The target was 2-iminobutanoate/2-iminopropanoate deaminase from Streptosporangium.

Target sequence: MSAPIGTDRAPSPAGHYAQAVRAGDFVYVSGQVPRTPDGGYTPADVAAETRLTLGNLAAIAEAAGGGLGDVVKVTAYLTRQEYFGEFNTAYAEYFGEHRPARTTVVAGLREVKVEVDAVLHLPVLPVLPADGSRPPGGHRCKLPDEHEP

Starting minibinder sequence: GIYYFALVRFYYDDDGNLRAKISFYRYDEDEDGITRLLKSIDVSIASRDEAVAIAQEILAELAAQ

Predicted structure:
């Protein structure tokens, strides 16, 4: 079991899940929706909902120690096929020249038009205080190998 | 209790210099179990050991607050 990653700059989970979970060199980000960090939702056009959704993803990626440039896989869920064009335009503005692998599907969603989850590839070396203090056993961090490359 | 740790990401910049992005976290076991980012720094380093030393110095400062 891996320790969850969280930030106040994205909506709190609405159920029994984490905003993101690190497993080795990968970070798995839960489905983000166009809600503000306090959980509020104001229906908007697809472009606006896409930007807020990707902003929440970016905030969580930053909390994991990386950014959108570390995303390697995106899954996007749209409630209607005709949203694809506007979604693509806003998505491309957000990712720029970075092109993660992506799946886009039409699916039912509660209230919102857009949902996105993602996987990051983000190798990191954990560093503990010199006295070896670390979080209790219910929250596991990958410890650094003591070997030098 | 309150625990601090860092995550170090190593990379080479466009000039070929070794750099480390060091992100510092706080975990409060009396809260919702969320590991929260406090800050990040990005520094030029000569070796991976230098990044560890920098991270540990800052972790000590965070714990002293």
């Amino acid at each position: 079991m891996s320790a969850p990653i969280g930030t106040d700059r994205a909506p709190s989970p609405a159920g029994h899940y984490a905003q993101a979970v690190r497993a080795g060199d990968f970070v798995y980000v839960s489905g983000q929706v166009p809600r503000t960090p306090d959980g509020g939702y104001t229906p908007a056009d697809v472009a606006a909902e896409t930007r807020l959704t990707l902003g929440n993803l970016a905030a969580i990626a930053e909390a994991a120690g990386g950014g959108l440039g570390d995303v390697v896989k995106v899954t996007a869920y749209l409630t209607r096929q005709e949203y694809f064009g506007e979604f693509n335009t806003a998505y491309a503005e957000y990712f720029g020249e970075h092109r993660p692998a992506r799946t886009t599907v039409v699916a039912g969603l509660r209230e919102v038009k857009v949902e996105v989850d993602a996987v990051l590839h983000l190798p990191v070396l954990p560093v503990l205080p010199a006295d070896g203090s670390r979080p209790p056993g219910g929250h596991r961090c990958k410890l650094p190998d003591e070997h030098e490359p | 209790g309150i625990y601090y740790f860092a995550l170090v990401r190593f990379y080479y910049d466009d000039d070929g210099n070794l750099r480390a992005k060091i992100s510092f976290y706080r975990y409060d076991e009396d809260e919702d179990g969320i590991t929260r980012l406090l800050k990040s720094i990005d520094v030029s380093i000569a070796s991976r050991d230098e990044a560890v030393a920098i991270a540990q110095e800052i972790l000590a400062e965070l714990a002293a607050q």

However plausible they seem, all the structures and binding effects below were computed, not measured.

## Round 1: G33E/A55R

Each round altered the template, the best design up to that point. In the starting binder, loop residue G33 grazed target P4, and helix residue A55 lay against target V127. G33E/A55R was predicted to destabilize the complex severely and was dropped. No reliable binding mode emerged. Arginine may have crowded V127, although the glutamate could equally have been responsible.

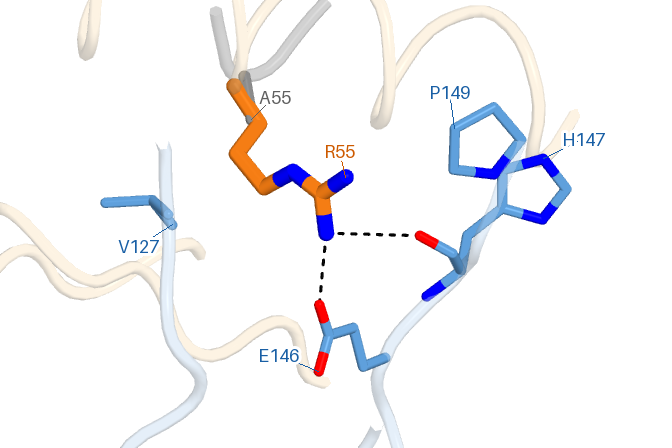
A55R near target V127, E146, H147 and P149, with the old side chain gray, the new one orange and target residues blue. In every panel, a dashed line is a polar contact in that particular model; a bond that most other predictions lack is treated as absent in the text.

## Round 2: K21R/I34A

Binder K21, on strand 2, brushed target G65 and G66, while loop residue I34 brushed target P4, I5 and G6. The pair was predicted to destabilize the complex and was discarded. R21 made only glancing contacts, and A34 no longer reached I5. Loss of hydrophobic surface was a possible cause, but neither swap was tested alone.

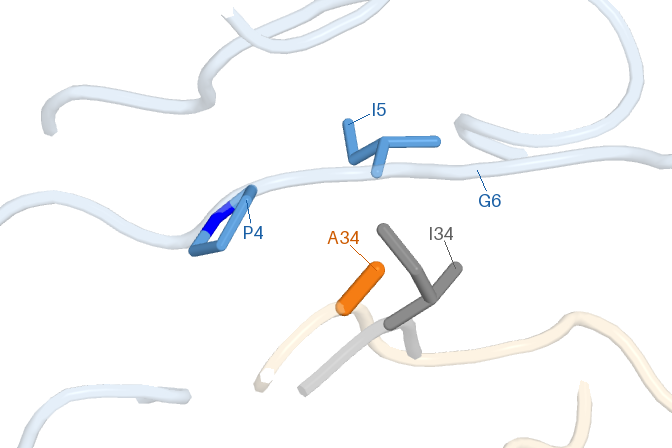
I34A beside target P4, I5 and G6.

## Round 3: A6G/E29A

On binder strand 1, A6 shared a backbone hydrogen bond with target V127; loop residue E29 scarcely reached target P136. Predicted stability was essentially unchanged, so the template stayed. G6 preserved the bond, which needs no side chain, and A29 settled against P136.

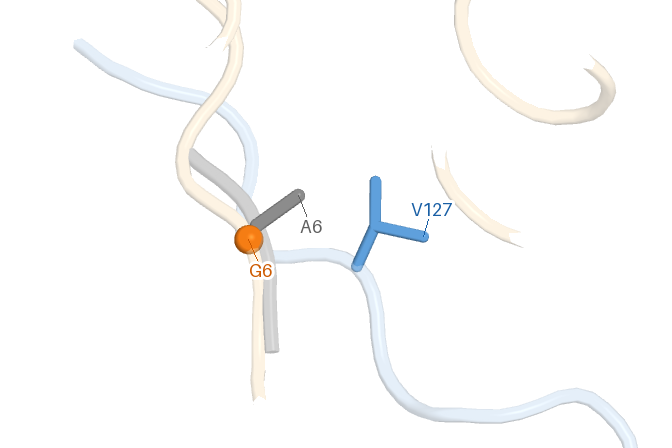
A6G beside target V127.

## Round 4: F5E/V8Q

Also on binder strand 1, F5 rested on target P135, and V8 paired its backbone with target L125. These swaps were predicted to destabilize the complex and were not kept. E5 largely lost touch with P135. Q8 retained the pairing and lay against L125 and V127, but binder V52, Q56 and L59 lost their packing on V127. Either polar replacement may have disturbed a hydrophobic surface.

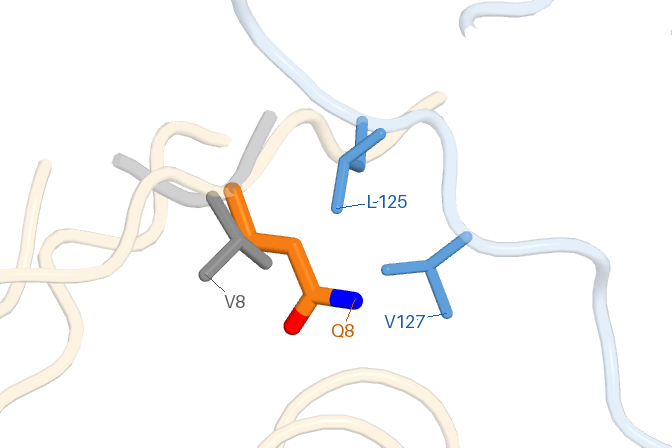
V8Q with target L125 and V127.

## Round 5: Y25F

Binder Y25, on strand 2, touched target A63 and hydrogen-bonded to the backbone of target A63, A64 and G65. Removing its hydroxyl was predicted to stabilize the complex, and Y25F entered the template. F25 packed against A64, while binder K21 bonded to the G65 backbone and binder L7 and I34 met target R22 and I5, respectively. The hydroxyl's bonds perhaps had not repaid the cost of removing it from water.

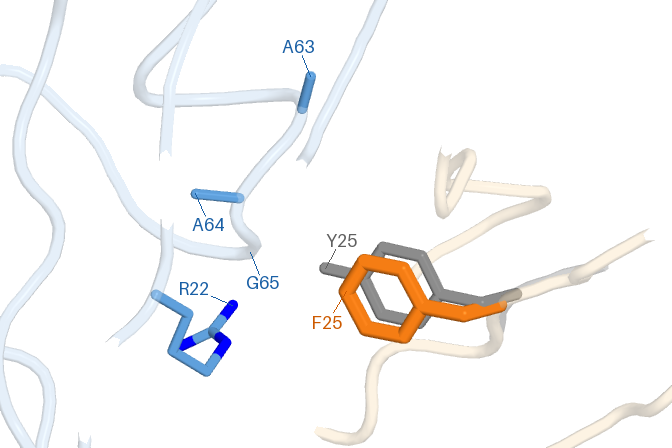
Y25F among target R22, A63, A64 and G65.

## Round 6: V8K

Binder V8, whose backbone paired with target L125, was next changed on its own. The model predicted a large destabilization of the complex, and valine was retained. With lysine, the binder could not be placed reliably. Together with round 4, this suggested that long polar side chains fitted poorly near target L125 and V127, where valine's preference for strands may also have helped.

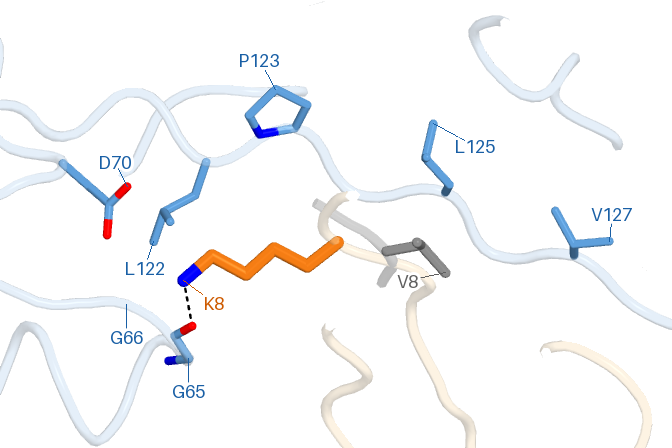
V8K with nearby target residues, including D70, L122, L125 and V127.

## Round 7: Y3F

Binder Y3, near the start of strand 1, lay across target R134, P135 and P136. Phenylalanine was predicted neither to stabilize nor to destabilize the complex, and was not adopted. It covered the same residues, implying that the hydroxyl added little.

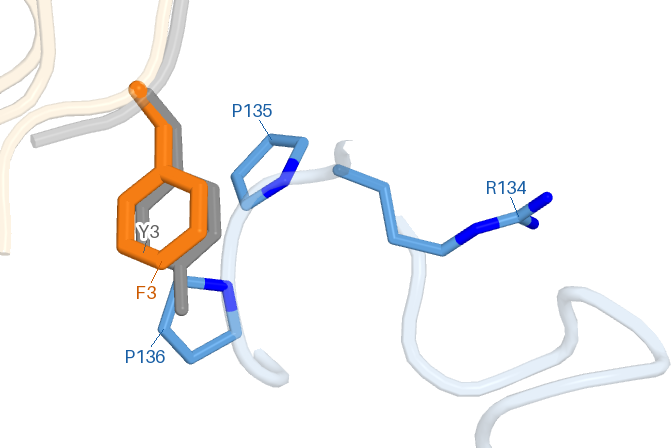
Y3F against target R134, P135 and P136.

## Round 8: Y3W

The same binder tyrosine, on target R134 to P136, was enlarged to tryptophan. Predicted stability again held level, and Y3 remained. The larger ring found no additional partners, so the site appeared to tolerate bulk without rewarding it.

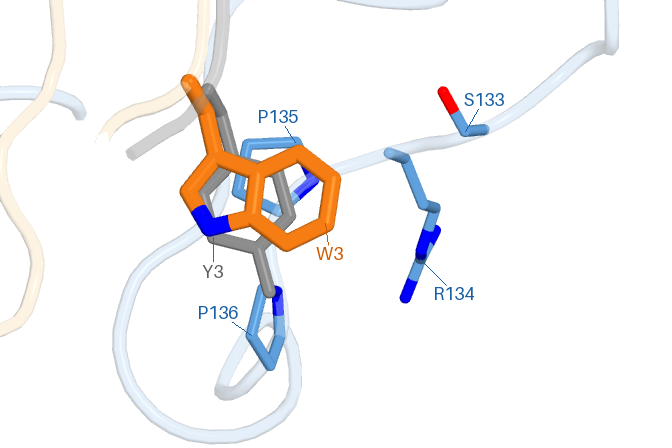
Y3W alongside target S133, R134, P135 and P136.

## Round 9: R9K

Binder R9, on strand 1, formed a salt bridge with target D70 and leaned on target L122. R9K was predicted to stabilize the complex and was carried forward. Lysine kept both interactions; elsewhere, binder K21 gained a bond to the target G66 backbone and binder L7 left target R22. The slimmer cation may have fitted better, though the contacts offered no clear explanation.

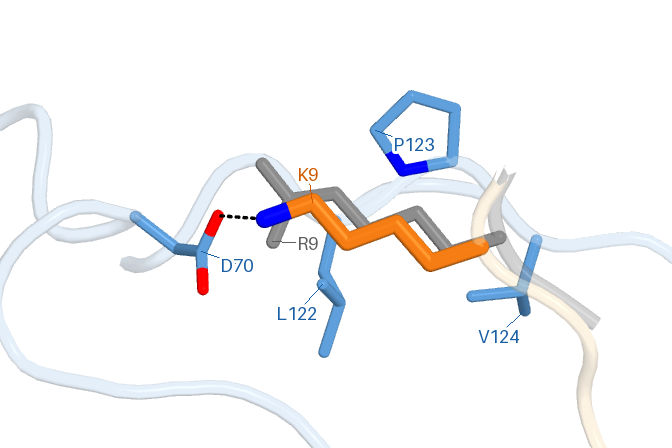
R9K with target D70, L122, P123 and V124.

## Round 10: T35V/A63M

On binder strand 3, T35 paired its backbone with target P4 and G6 and hydrogen-bonded to target H139. Binder A63, near the helix end, had no lasting contact. Together the swaps were predicted to stabilize the complex, and both joined the template.

V35 kept the pairing and exchanged the H139 bond for packing on target P144, while M63 reached target P129 and P135. Binder Y3 now met target R140 and K142, and binder F5 met target L143. Broader nonpolar contact with the target's tail probably helped, but the credit could not be assigned to either swap.

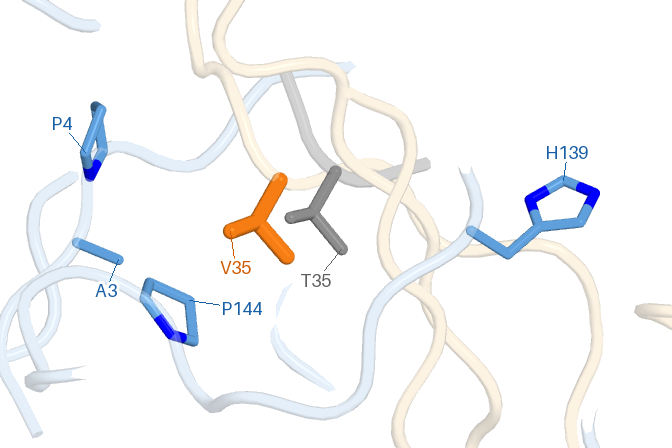
T35V near target A3, P4, H139 and P144.

## Round 11: Y3H

Binder Y3 now hydrogen-bonded to target R140 and lay against R140 and K142. Histidine left the predicted stability about the same, and the template stood. The binding geometry nevertheless shifted: binder H3 and Y27 met target P136, while binder F5 released target L143 and P144. The tail apparently had several comparable arrangements.

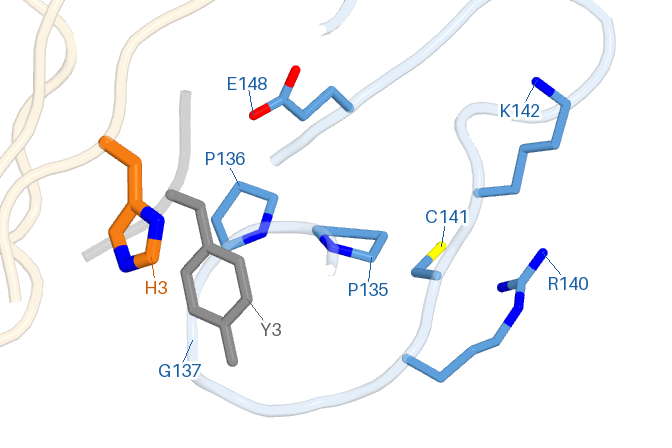
Y3H near target P135, P136, R140 and K142.

## Round 12: V52E

Helix residue V52 of the binder sat against target V127. Glutamate here was predicted to destabilize the complex and was set aside. E52 contacted target L125 instead, and binder Y27 lost its bond to the target L143 backbone. Although binder Q56 gained contacts with target P129 and A130, placing a carboxylate among nonpolar side chains was probably costly.

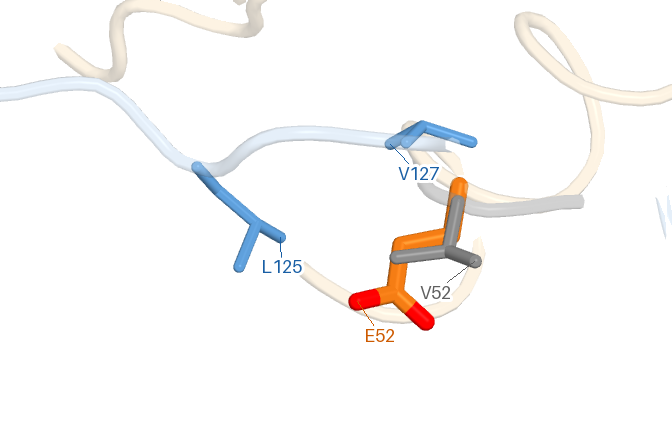
V52E beside target L125 and V127.

## Round 13: D42E/I45V

Neither binder D42, on strand 3, nor I45, in the following loop, touched the target consistently. No appreciable change in stability was predicted, and the pair was not retained. Both replacements were conservative and likewise stayed clear of the interface.

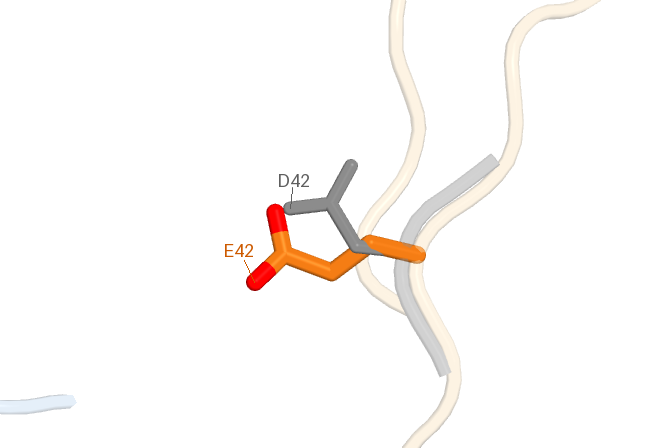
D42E, with no target residue close enough to be drawn.

## Round 14: I34Y

In the template, binder loop residue I34 nestled against target P4, I5 and G6. I34Y was predicted to destabilize the complex, so isoleucine stayed. Of these partners tyrosine kept only P4, and binder Y27 and E29 lost their polar links to target K142 and L143. As with alanine in round 2, I5 contact disappeared, suggesting that a branched aliphatic shape suited this surface.

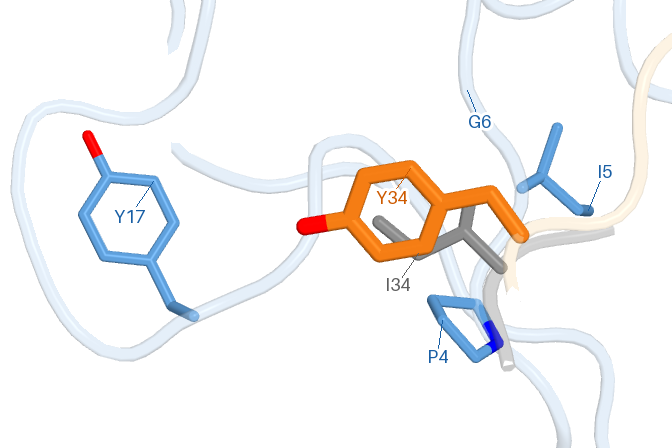
I34Y with target P4, I5, G6 and Y17.

## Round 15: L7R

Binder L7, on strand 1, contacted target M1, V124 and P126. The arginine swap was predicted to be roughly neutral and was not taken up. R7 still packed on V124 and also met target R22, bringing like charges close. Packing by its long aliphatic stem may have offset the repulsion.

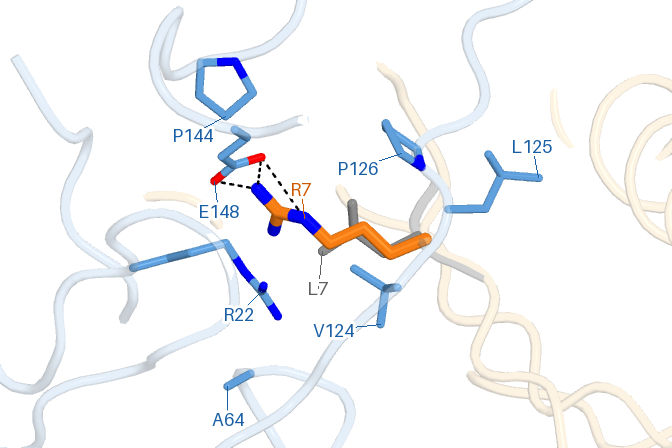
L7R among target residues including R22, V124 and P126.

## Round 16: S23Q

Binder S23, on strand 2, only skimmed target G65. Glutamine was predicted to destabilize the complex markedly and was discarded. Q23 pressed against G65, while binder L7, K9 and K21 lost contacts with target M1, L122 and G66, respectively. The longer side chain probably wedged the binder's sheet away from this glycine loop.

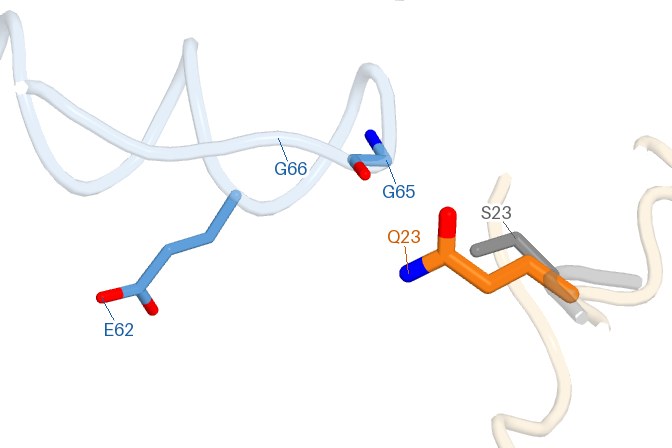
S23Q facing target E62, G65 and G66.

## Round 17: Y3F/L59M

Binder Y3 engaged target R140 and K142, and helix residue L59 covered target V127, L128 and P129. The combination had little predicted effect on stability, leaving the template as it was. F3 lay on target R134 to P136, and M59 kept leucine's partners, consistent with one flexible hydrophobic side chain standing in for another.

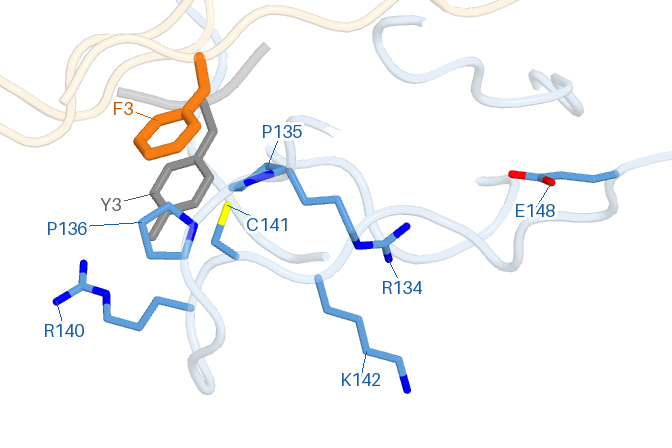
Y3F near target R134, P135, P136, R140 and K142.

## Round 18: A6I/F10V

On binder strand 1, A6 paired with the target V127 backbone and F10 lay on target L125. A strong destabilization of the complex was predicted, and neither swap was kept. The model found no dependable arrangement of the partners. Isoleucine may have obstructed the strand pairing, or valine may have left L125 poorly covered; the effects could not be separated.

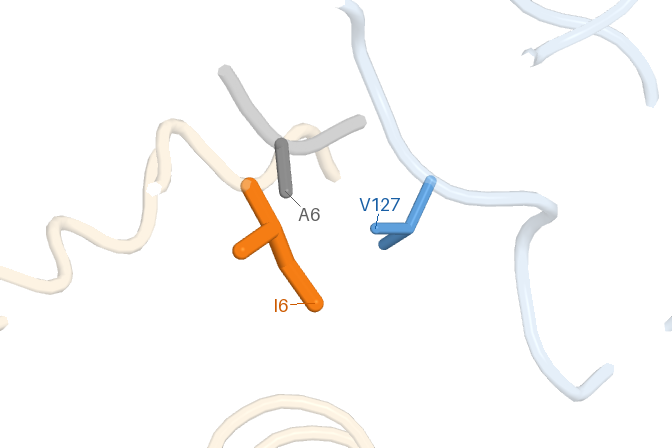
A6I next to target V127.

## What the predictions favored

The best design was the template from round 10, carrying R9K/Y25F/T35V/A63M. It was predicted to form a far more stable complex than the starting binder, with a confidently modelled interface.

Final sequence: GIYYFALVKFYYDDDGNLRAKISFFRYDEDEDGIVRLLKSIDVSIASRDEAVAIAQEILAELMAQ

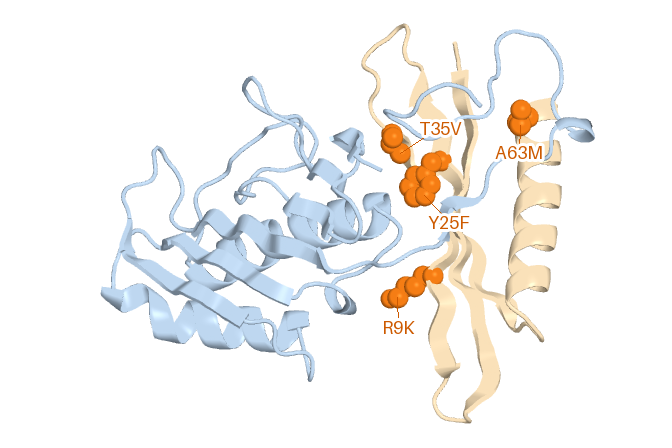
The final complex, with the target pale blue, the binder pale orange and side chains that differ from the start as orange spheres.

The modelled interface rested on backbone pairing, of binder A6 and V8 with target V127 and L125, and of binder V35 with target P4 and G6. Around target L125 to P129, the predictions favored nonpolar side chains: a small residue at binder position 6, valine at 8 and 52, and leucine or methionine at 59, with F10 and A55 completing the surface. Elsewhere on the binder they favored lysine at 9 opposite target D70, phenylalanine at 25 against target A64, a small residue at 23 and isoleucine at 34. Binder V35 and M63, supported only as a pair, contacted prolines in the target's tail, while position 3 accepted every aromatic ring tried.

The clearest features to avoid were charge at binder positions 8 and 52 and added bulk at 23 and 34. G33E/A55R and A6I/F10V were also strongly disfavored, though only as combinations.